Nanobody edits against a Calditerrivibrio nitroreducens lytic transglycosylase

Target, the catalytic lytic transglycosylase of Calditerrivibrio nitroreducens (possibly a single domain): MKTFFCLLLSFISSVAYPYCFDEAEKIYNVNKELLIAIAKVESNMRPDAINWNRNGTFDYGVMQINSAWYYELGEEKWHKLADPCENVKTGAMILSKCIKKYGFNWKAVDCYNKGSKASDFSSYVLKVYKQLVSSSKNKKVMDQ

Starting nanobody, numbered sequentially along the chain: EVQLVESGGGLVQAGGSLRLSCVASGITVSTRIMAWYRQPPGNERDWVATIFKDKTSYADSVKGRFTVSRDNAKNTLYLQMNSLEPEDTATYYCWDLRYRIWGQGTLVTVSS

Computed backbone of the complex, before any changes:
């Protein structure tokens, strides 16, 4: 009796923010192991990561969403990007646009970083590949 | 209607200080990604500084000399400019990223 009541209170007081890689995979039809690899390359999974660019923009959160997206997302959705789940879902949406444009290949992965200037070979692609290879379950995601 | 009104420009000697203000209406500055830009005479607009929440970034040419801040009660963005140089002579503009609007600008002239 008391143990059940304590568990309910513990659940209510506990705030855990999953990254939602499974959910993002389902919503945007993108591979979750690839999303995890990108998140590790972009921020080492840190929800509060900020990297400033020379043009006055910055990249924000787990998936390093560029501040130019503020215009399209609007104020409310942008501020939700502090939440790792919302950040990962937004990154998955961006990756899905790259995959629709270039197909499921390394150019689409580079598109996440470079947009229309994507190539099949870059230092970014090599970093993501290394993250995938470091997991034995991830070796087959992007076989050459 | 969103409006940005810059003020506080003027003539100042090299080494001097100046504080620019950008009073906003139609938006709340505390929640925005906002920036300062400047346009030197006869040149393109250059990025100066960006603010988001309590995070700021500066162009290399002004880092350590300029500080962007805001007063949420006055709905105002500030640019504190110290150790001014003649190369800082420009019209300074406030910018809101969401609406992609400019103010009318305020002229800063730094004499040698």

All structures and outcomes below were predicted by computation, and none was tested experimentally.

Round 1. T50A changed a CDR2 threonine that lay against target W52 and hydrogen-bonded to the backbone of target G56. The modelled interface deteriorated, and the starting design remained the parent. The variant could not be placed reliably on the target. Alanine lacks both the hydroxyl and some of the bulk of threonine, and either loss could have mattered.

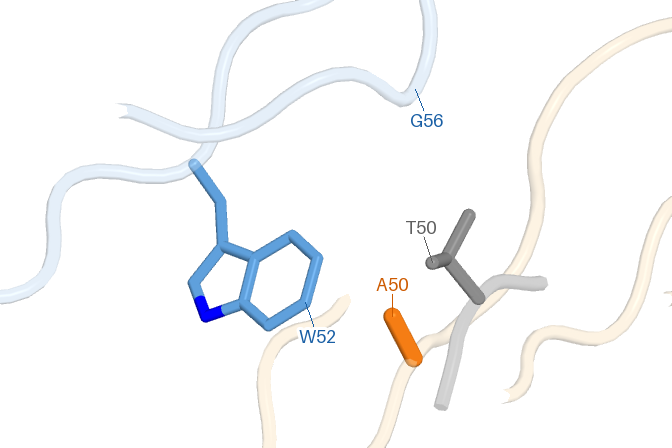
T50A beside target W52 and G56, with the old side chain gray, the new one orange and target residues blue. Here and below, any dashes link polar atoms that lie close in one sampled model; the discussion ignores those that don't recur across predictions.

Round 2. F52I replaced a CDR2 phenylalanine that contacted target F58, Y60, W78 and H79. The edit was computed to be unfavorable and was dropped. No dependable binding position emerged. Isoleucine is also hydrophobic, so this cluster of target rings probably requires a broad aromatic surface as well.

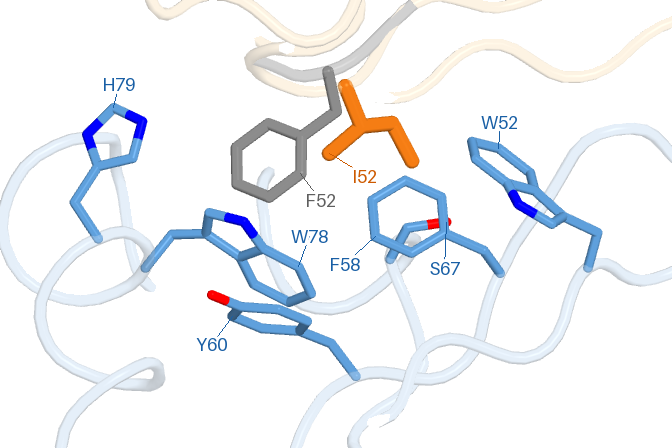
F52I, superimposed on the parent's pose, among target F58, Y60, W78 and H79.

Round 3. K55R exchanged one long, positive side chain for another in CDR2, where the lysine rested against target I50. The modelled interface was about as good as before, and the parent was retained. Arginine kept the I50 contact and added a hydrogen bond to the backbone of target D48. A bond of this kind may only repay the cost of giving up water and fixing a flexible side chain.

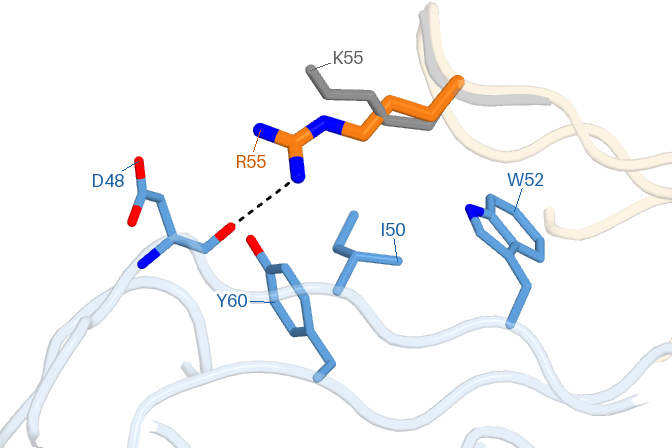
K55R near target D48, I50 and W52.

Round 4. F52S+R100L altered the CDR2 phenylalanine in the target's aromatic cluster and a CDR3 arginine that lay along target Y71. The pair was expected to hurt and was not kept. The binder's placement became uncertain. Losing the ring was a plausible cause, given round 2, but this variant could not separate the two edits.

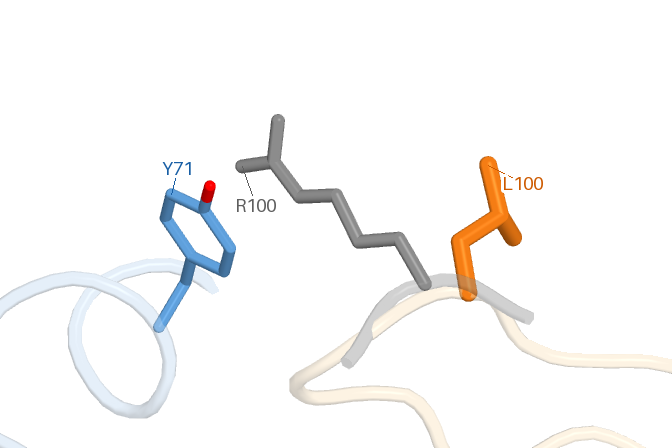
R100L, superimposed on the parent's pose, next to target Y71.

Round 5. T56S+L97H changed a CDR2 threonine that only grazed target W52 and a CDR3 leucine that contacted target S67 and Y70. The computed effect was neutral, so the parent stood. Binder S56 remained marginal, H97 kept Y70 but lost S67, and framework W47 gained a contact with target R54. These small losses and gains may have offset each other.

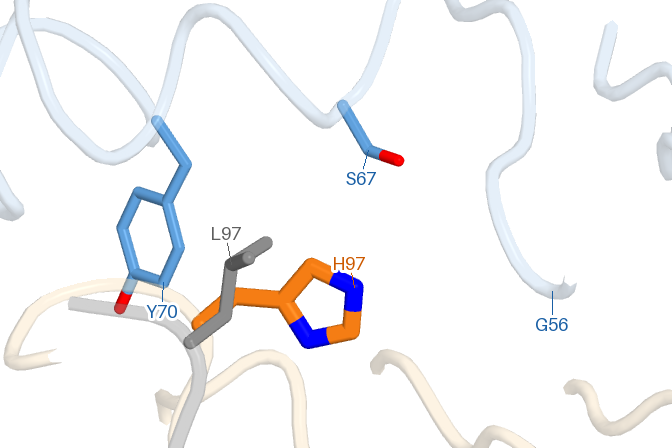
L97H with target G56, S67 and Y70.

Round 6. R98G removed a CDR3 side chain that lay against target Y70 and G74. The modelled interface improved, and this variant became the parent. The glycine made only glancing contact with target Y70 and Y71, while binder R32 in CDR1 gained a contact with Y70. Removing the arginine may have relieved crowding or let CDR3 bend more comfortably.

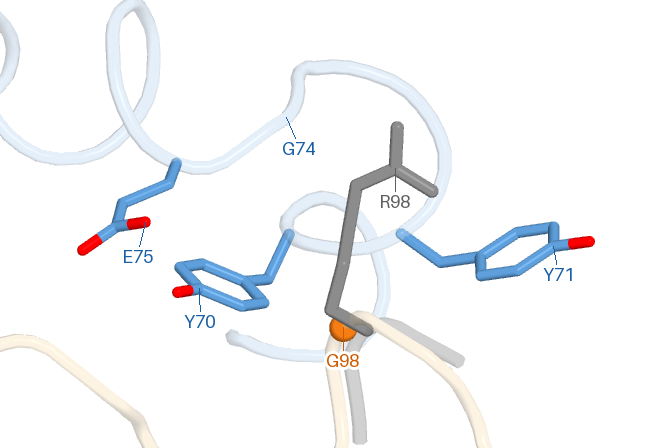
R98G beside target Y70, Y71, G74 and E75.

Round 7. S57D put an acidic residue in place of a CDR2 serine that touched target W52. The edit was computed to be unfavorable and was discarded. Aspartate still touched the tryptophan, so the contacts did not explain the result. Partly burying a negative charge against an indole ring may have been costly.

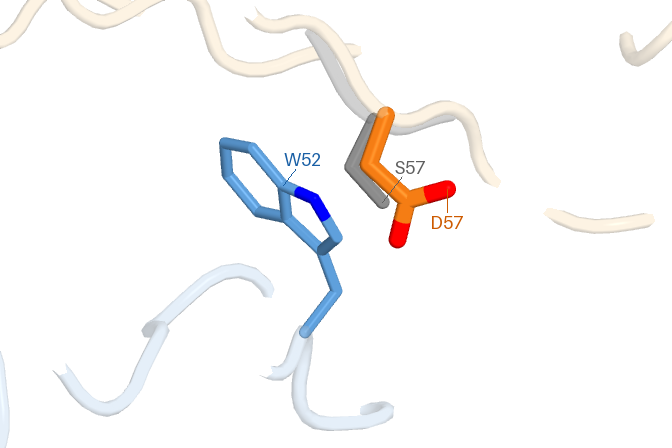
S57D next to target W52.

Round 8. T50V swapped a hydroxyl for a methyl group at the CDR2 position that contacted target W52 and bonded to the G56 backbone. It was expected to hurt, and threonine stayed. Valine preserved the W52 contact, and binder K55 also reached that ring, but the hydrogen bond was gone. Because valine and threonine are nearly the same shape, the hydroxyl was probably the important loss here and in round 1.

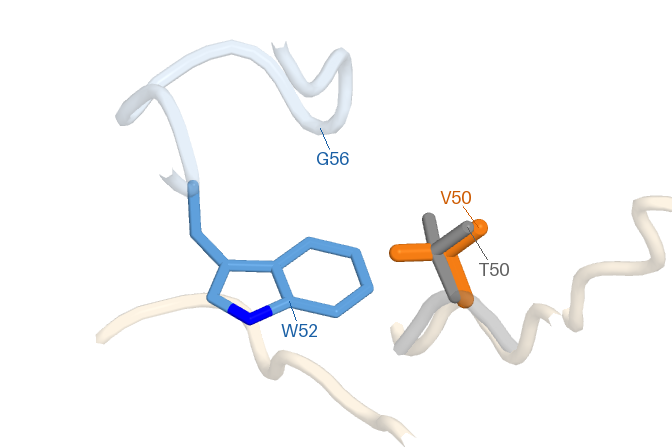
T50V with target W52 and G56.

Round 9. R32K+I33V made two conservative changes in CDR1. The arginine contacted target Y70 and formed a salt bridge with E75, and the isoleucine sat among target F58, Y70 and W78. The modelled interface deteriorated, leaving the parent in place. No trustworthy arrangement of the complex was found. Lysine offers fewer hydrogen bonds than arginine and valine fills less space than isoleucine, but neither edit was tested alone.

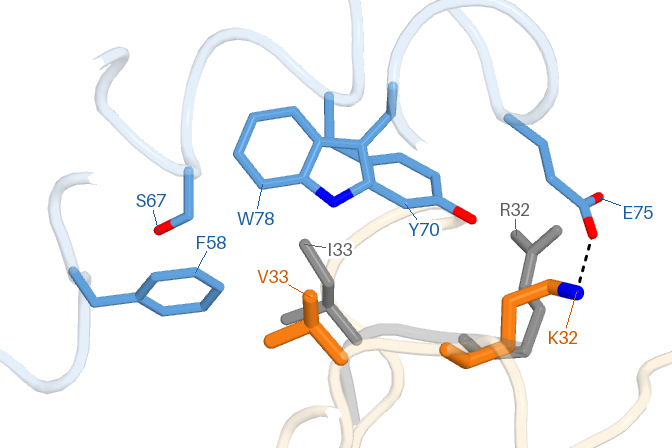
R32K+I33V with target F58, Y70, E75 and W78.

Round 10. S57A removed the hydroxyl from the CDR2 serine beside target W52. The computed effect was unfavorable, and the edit was set aside. The variant had no well-defined position on the target. The serine had shown no hydrogen bond across the interface, so its contacts gave no explanation; the hydroxyl may have supported the binder's own structure.

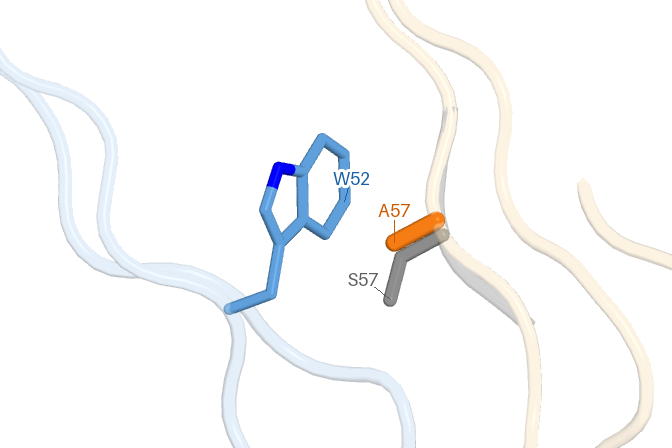
S57A beside target W52.

Round 11. F52S, this time alone, replaced the CDR2 ring that met target F58, Y60, W78 and H79. The modelled interface deteriorated sharply, and the parent was unchanged. The complex could not be modelled with confidence. A small polar residue would leave the aromatic cluster largely uncovered, and this edit may have been enough to explain round 4.

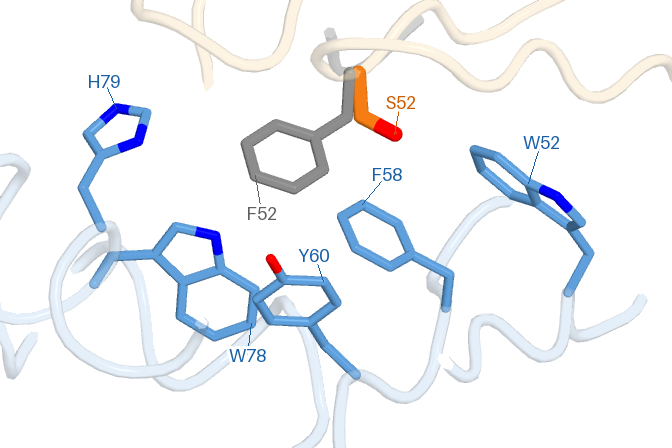
F52S, superimposed on the parent's pose, with target F58, Y60, W78 and H79.

Round 12. S57Y introduced a large aromatic residue where the CDR2 serine touched target W52. This was expected to hurt severely and was not adopted. The binder's placement was again unreliable, perhaps because the ring had no room. With aspartate and alanine also unfavorable, the position appeared to need a small, uncharged, polar side chain.

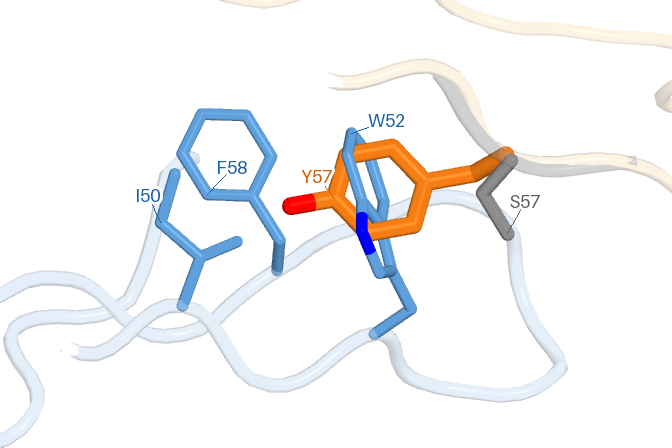
S57Y, superimposed on the parent's pose, near target I50, W52 and F58.

Round 13. F52W enlarged the CDR2 ring that contacted target F58, Y60, W78 and H79. The edit was computed to be favorable and was carried forward. The binder's new tryptophan met F58, Y60 and W78, though no longer H79. Its wider face probably covered the cluster more fully, consistent with the poorer predictions for isoleucine and serine.

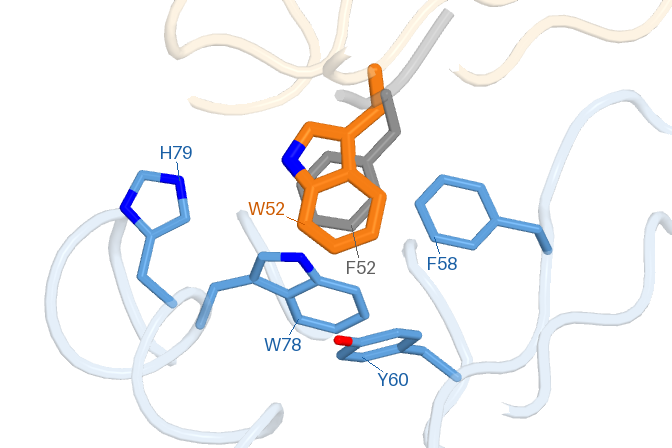
F52W among target F58, Y60, W78 and H79.

Round 14. T56N+L97F changed the CDR2 threonine at the fringe of target W52 and the CDR3 leucine against target S67 and Y70. Together they were expected to help, and both entered the parent. Binder F97 kept the leucine's contacts and extended to target T57, while N56 stayed peripheral. Binder R100 also gained a hydrogen bond to the backbone of target A68. A larger nonpolar surface spanning the target's strand and helix was a plausible reason, although the edits were not separated.

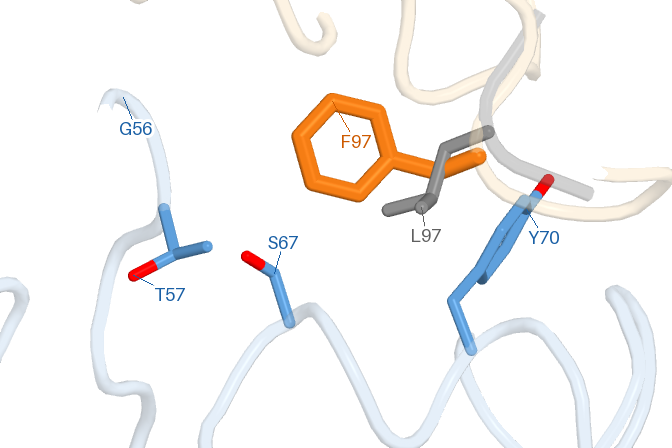
L97F with target T57, S67 and Y70.

Round 15. R100K replaced the CDR3 arginine that lay along target Y71 and bonded to the A68 backbone. The modelled interface held roughly steady, and the parent kept its arginine. Lysine maintained the Y71 contact without the hydrogen bond, suggesting that the bond contributed little.

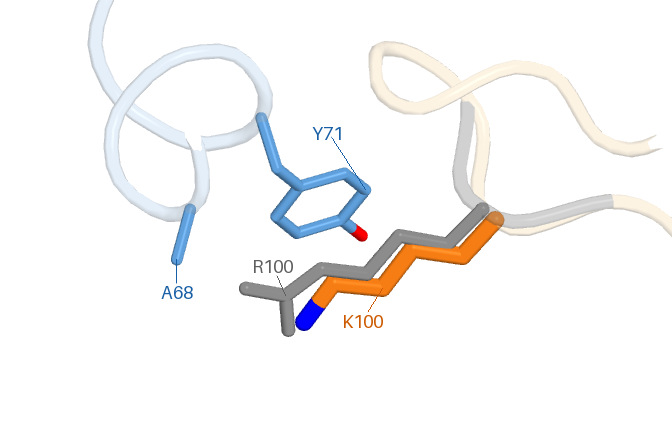
R100K beside target A68 and Y71.

Round 16. S30G+N56T changed a CDR1 serine with no persistent target contact and restored threonine at the CDR2 position that skimmed target W52. The modelled interface improved, making this variant the parent. Neither edited residue gained a contact, but others shifted. Binder T31 formed a side-chain hydrogen bond to target H79, giving up its backbone bond to H79 and its bond to E75. Binder R32 left target Y70, and framework D60 formed a salt bridge with target R54. Glycine may have let CDR1 settle differently, but the gain could not be assigned to either edit.

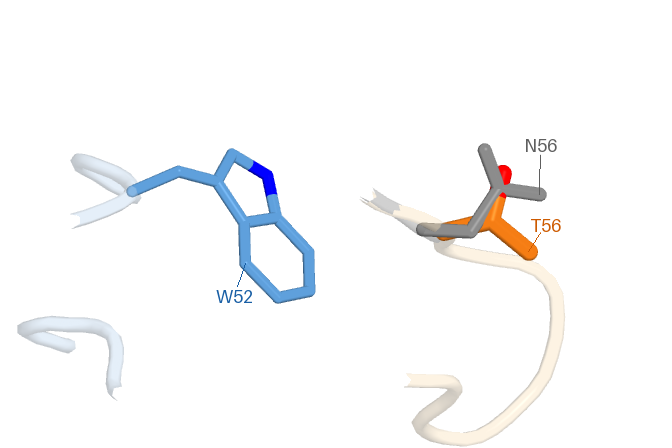
N56T near target W52.

Round 17. R32N+F97G replaced the CDR1 arginine paired with target E75 and the CDR3 phenylalanine that covered target T57, S67 and Y70. The combination was computed to be strongly unfavorable and was dropped. Binder N32 hydrogen-bonded to target Y70 but made no salt bridge, and G97 only brushed Y70 and Y71. Binder T31 switched from target H79 to E75, binder W52 moved from target I50 to H79, and binder K55 regained target I50. These shifts apparently could not offset the combined loss of a charge pair and a large nonpolar contact.

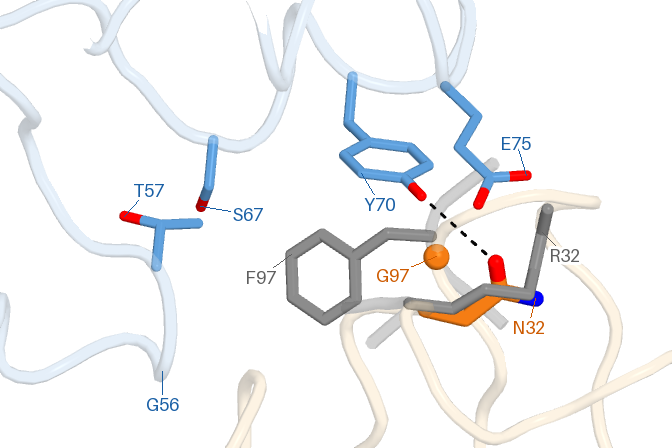
R32N+F97G with target T57, S67, Y70 and E75.

The best design overall came from round 16 and differed from the start by S30G+F52W+L97F+R98G. Its interface was predicted with confidence and was computed to be much more favorable than the original.

Final sequence: EVQLVESGGGLVQAGGSLRLSCVASGITVGTRIMAWYRQPPGNERDWVATIWKDKTSYADSVKGRFTVSRDNAKNTLYLQMNSLEPEDTATYYCWDFGYRIWGQGTLVTVSS

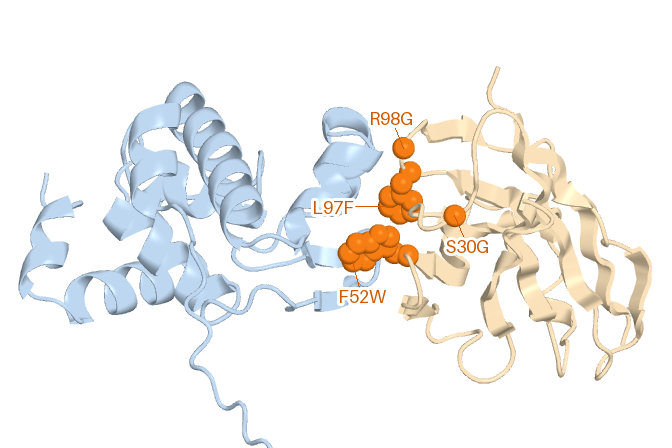
The final complex, with the target pale blue, the binder pale orange and side chains that differ from the start shown as orange spheres.

The predictions favored a binder that covered the target's aromatic residues and made a few specific polar contacts around them. Binder position 52 needed a large aromatic side chain against target F58, Y60 and W78, with tryptophan the best of those tried. Beside target W52, the predictions favored threonine at binder position 50, whose hydroxyl bonded to the target G56 backbone, and serine at position 57. In CDR3, glycine was preferred to arginine at position 98.

Evidence from paired edits supported a bulky nonpolar residue such as phenylalanine at binder position 97, against target T57, S67 and Y70. It also supported keeping binder R32 opposite target E75 and binder I33 among target F58, Y70 and W78. Binder positions 55 and 100 tolerated either lysine or arginine, and the extra backbone hydrogen bonds from arginine brought no predicted benefit. The changes to avoid, by these predictions, were shrinking binder residue 52, removing the hydroxyl at 50 or 57, placing an acidic or bulky group at 57, and giving up the salt bridge at 32 together with the ring at 97.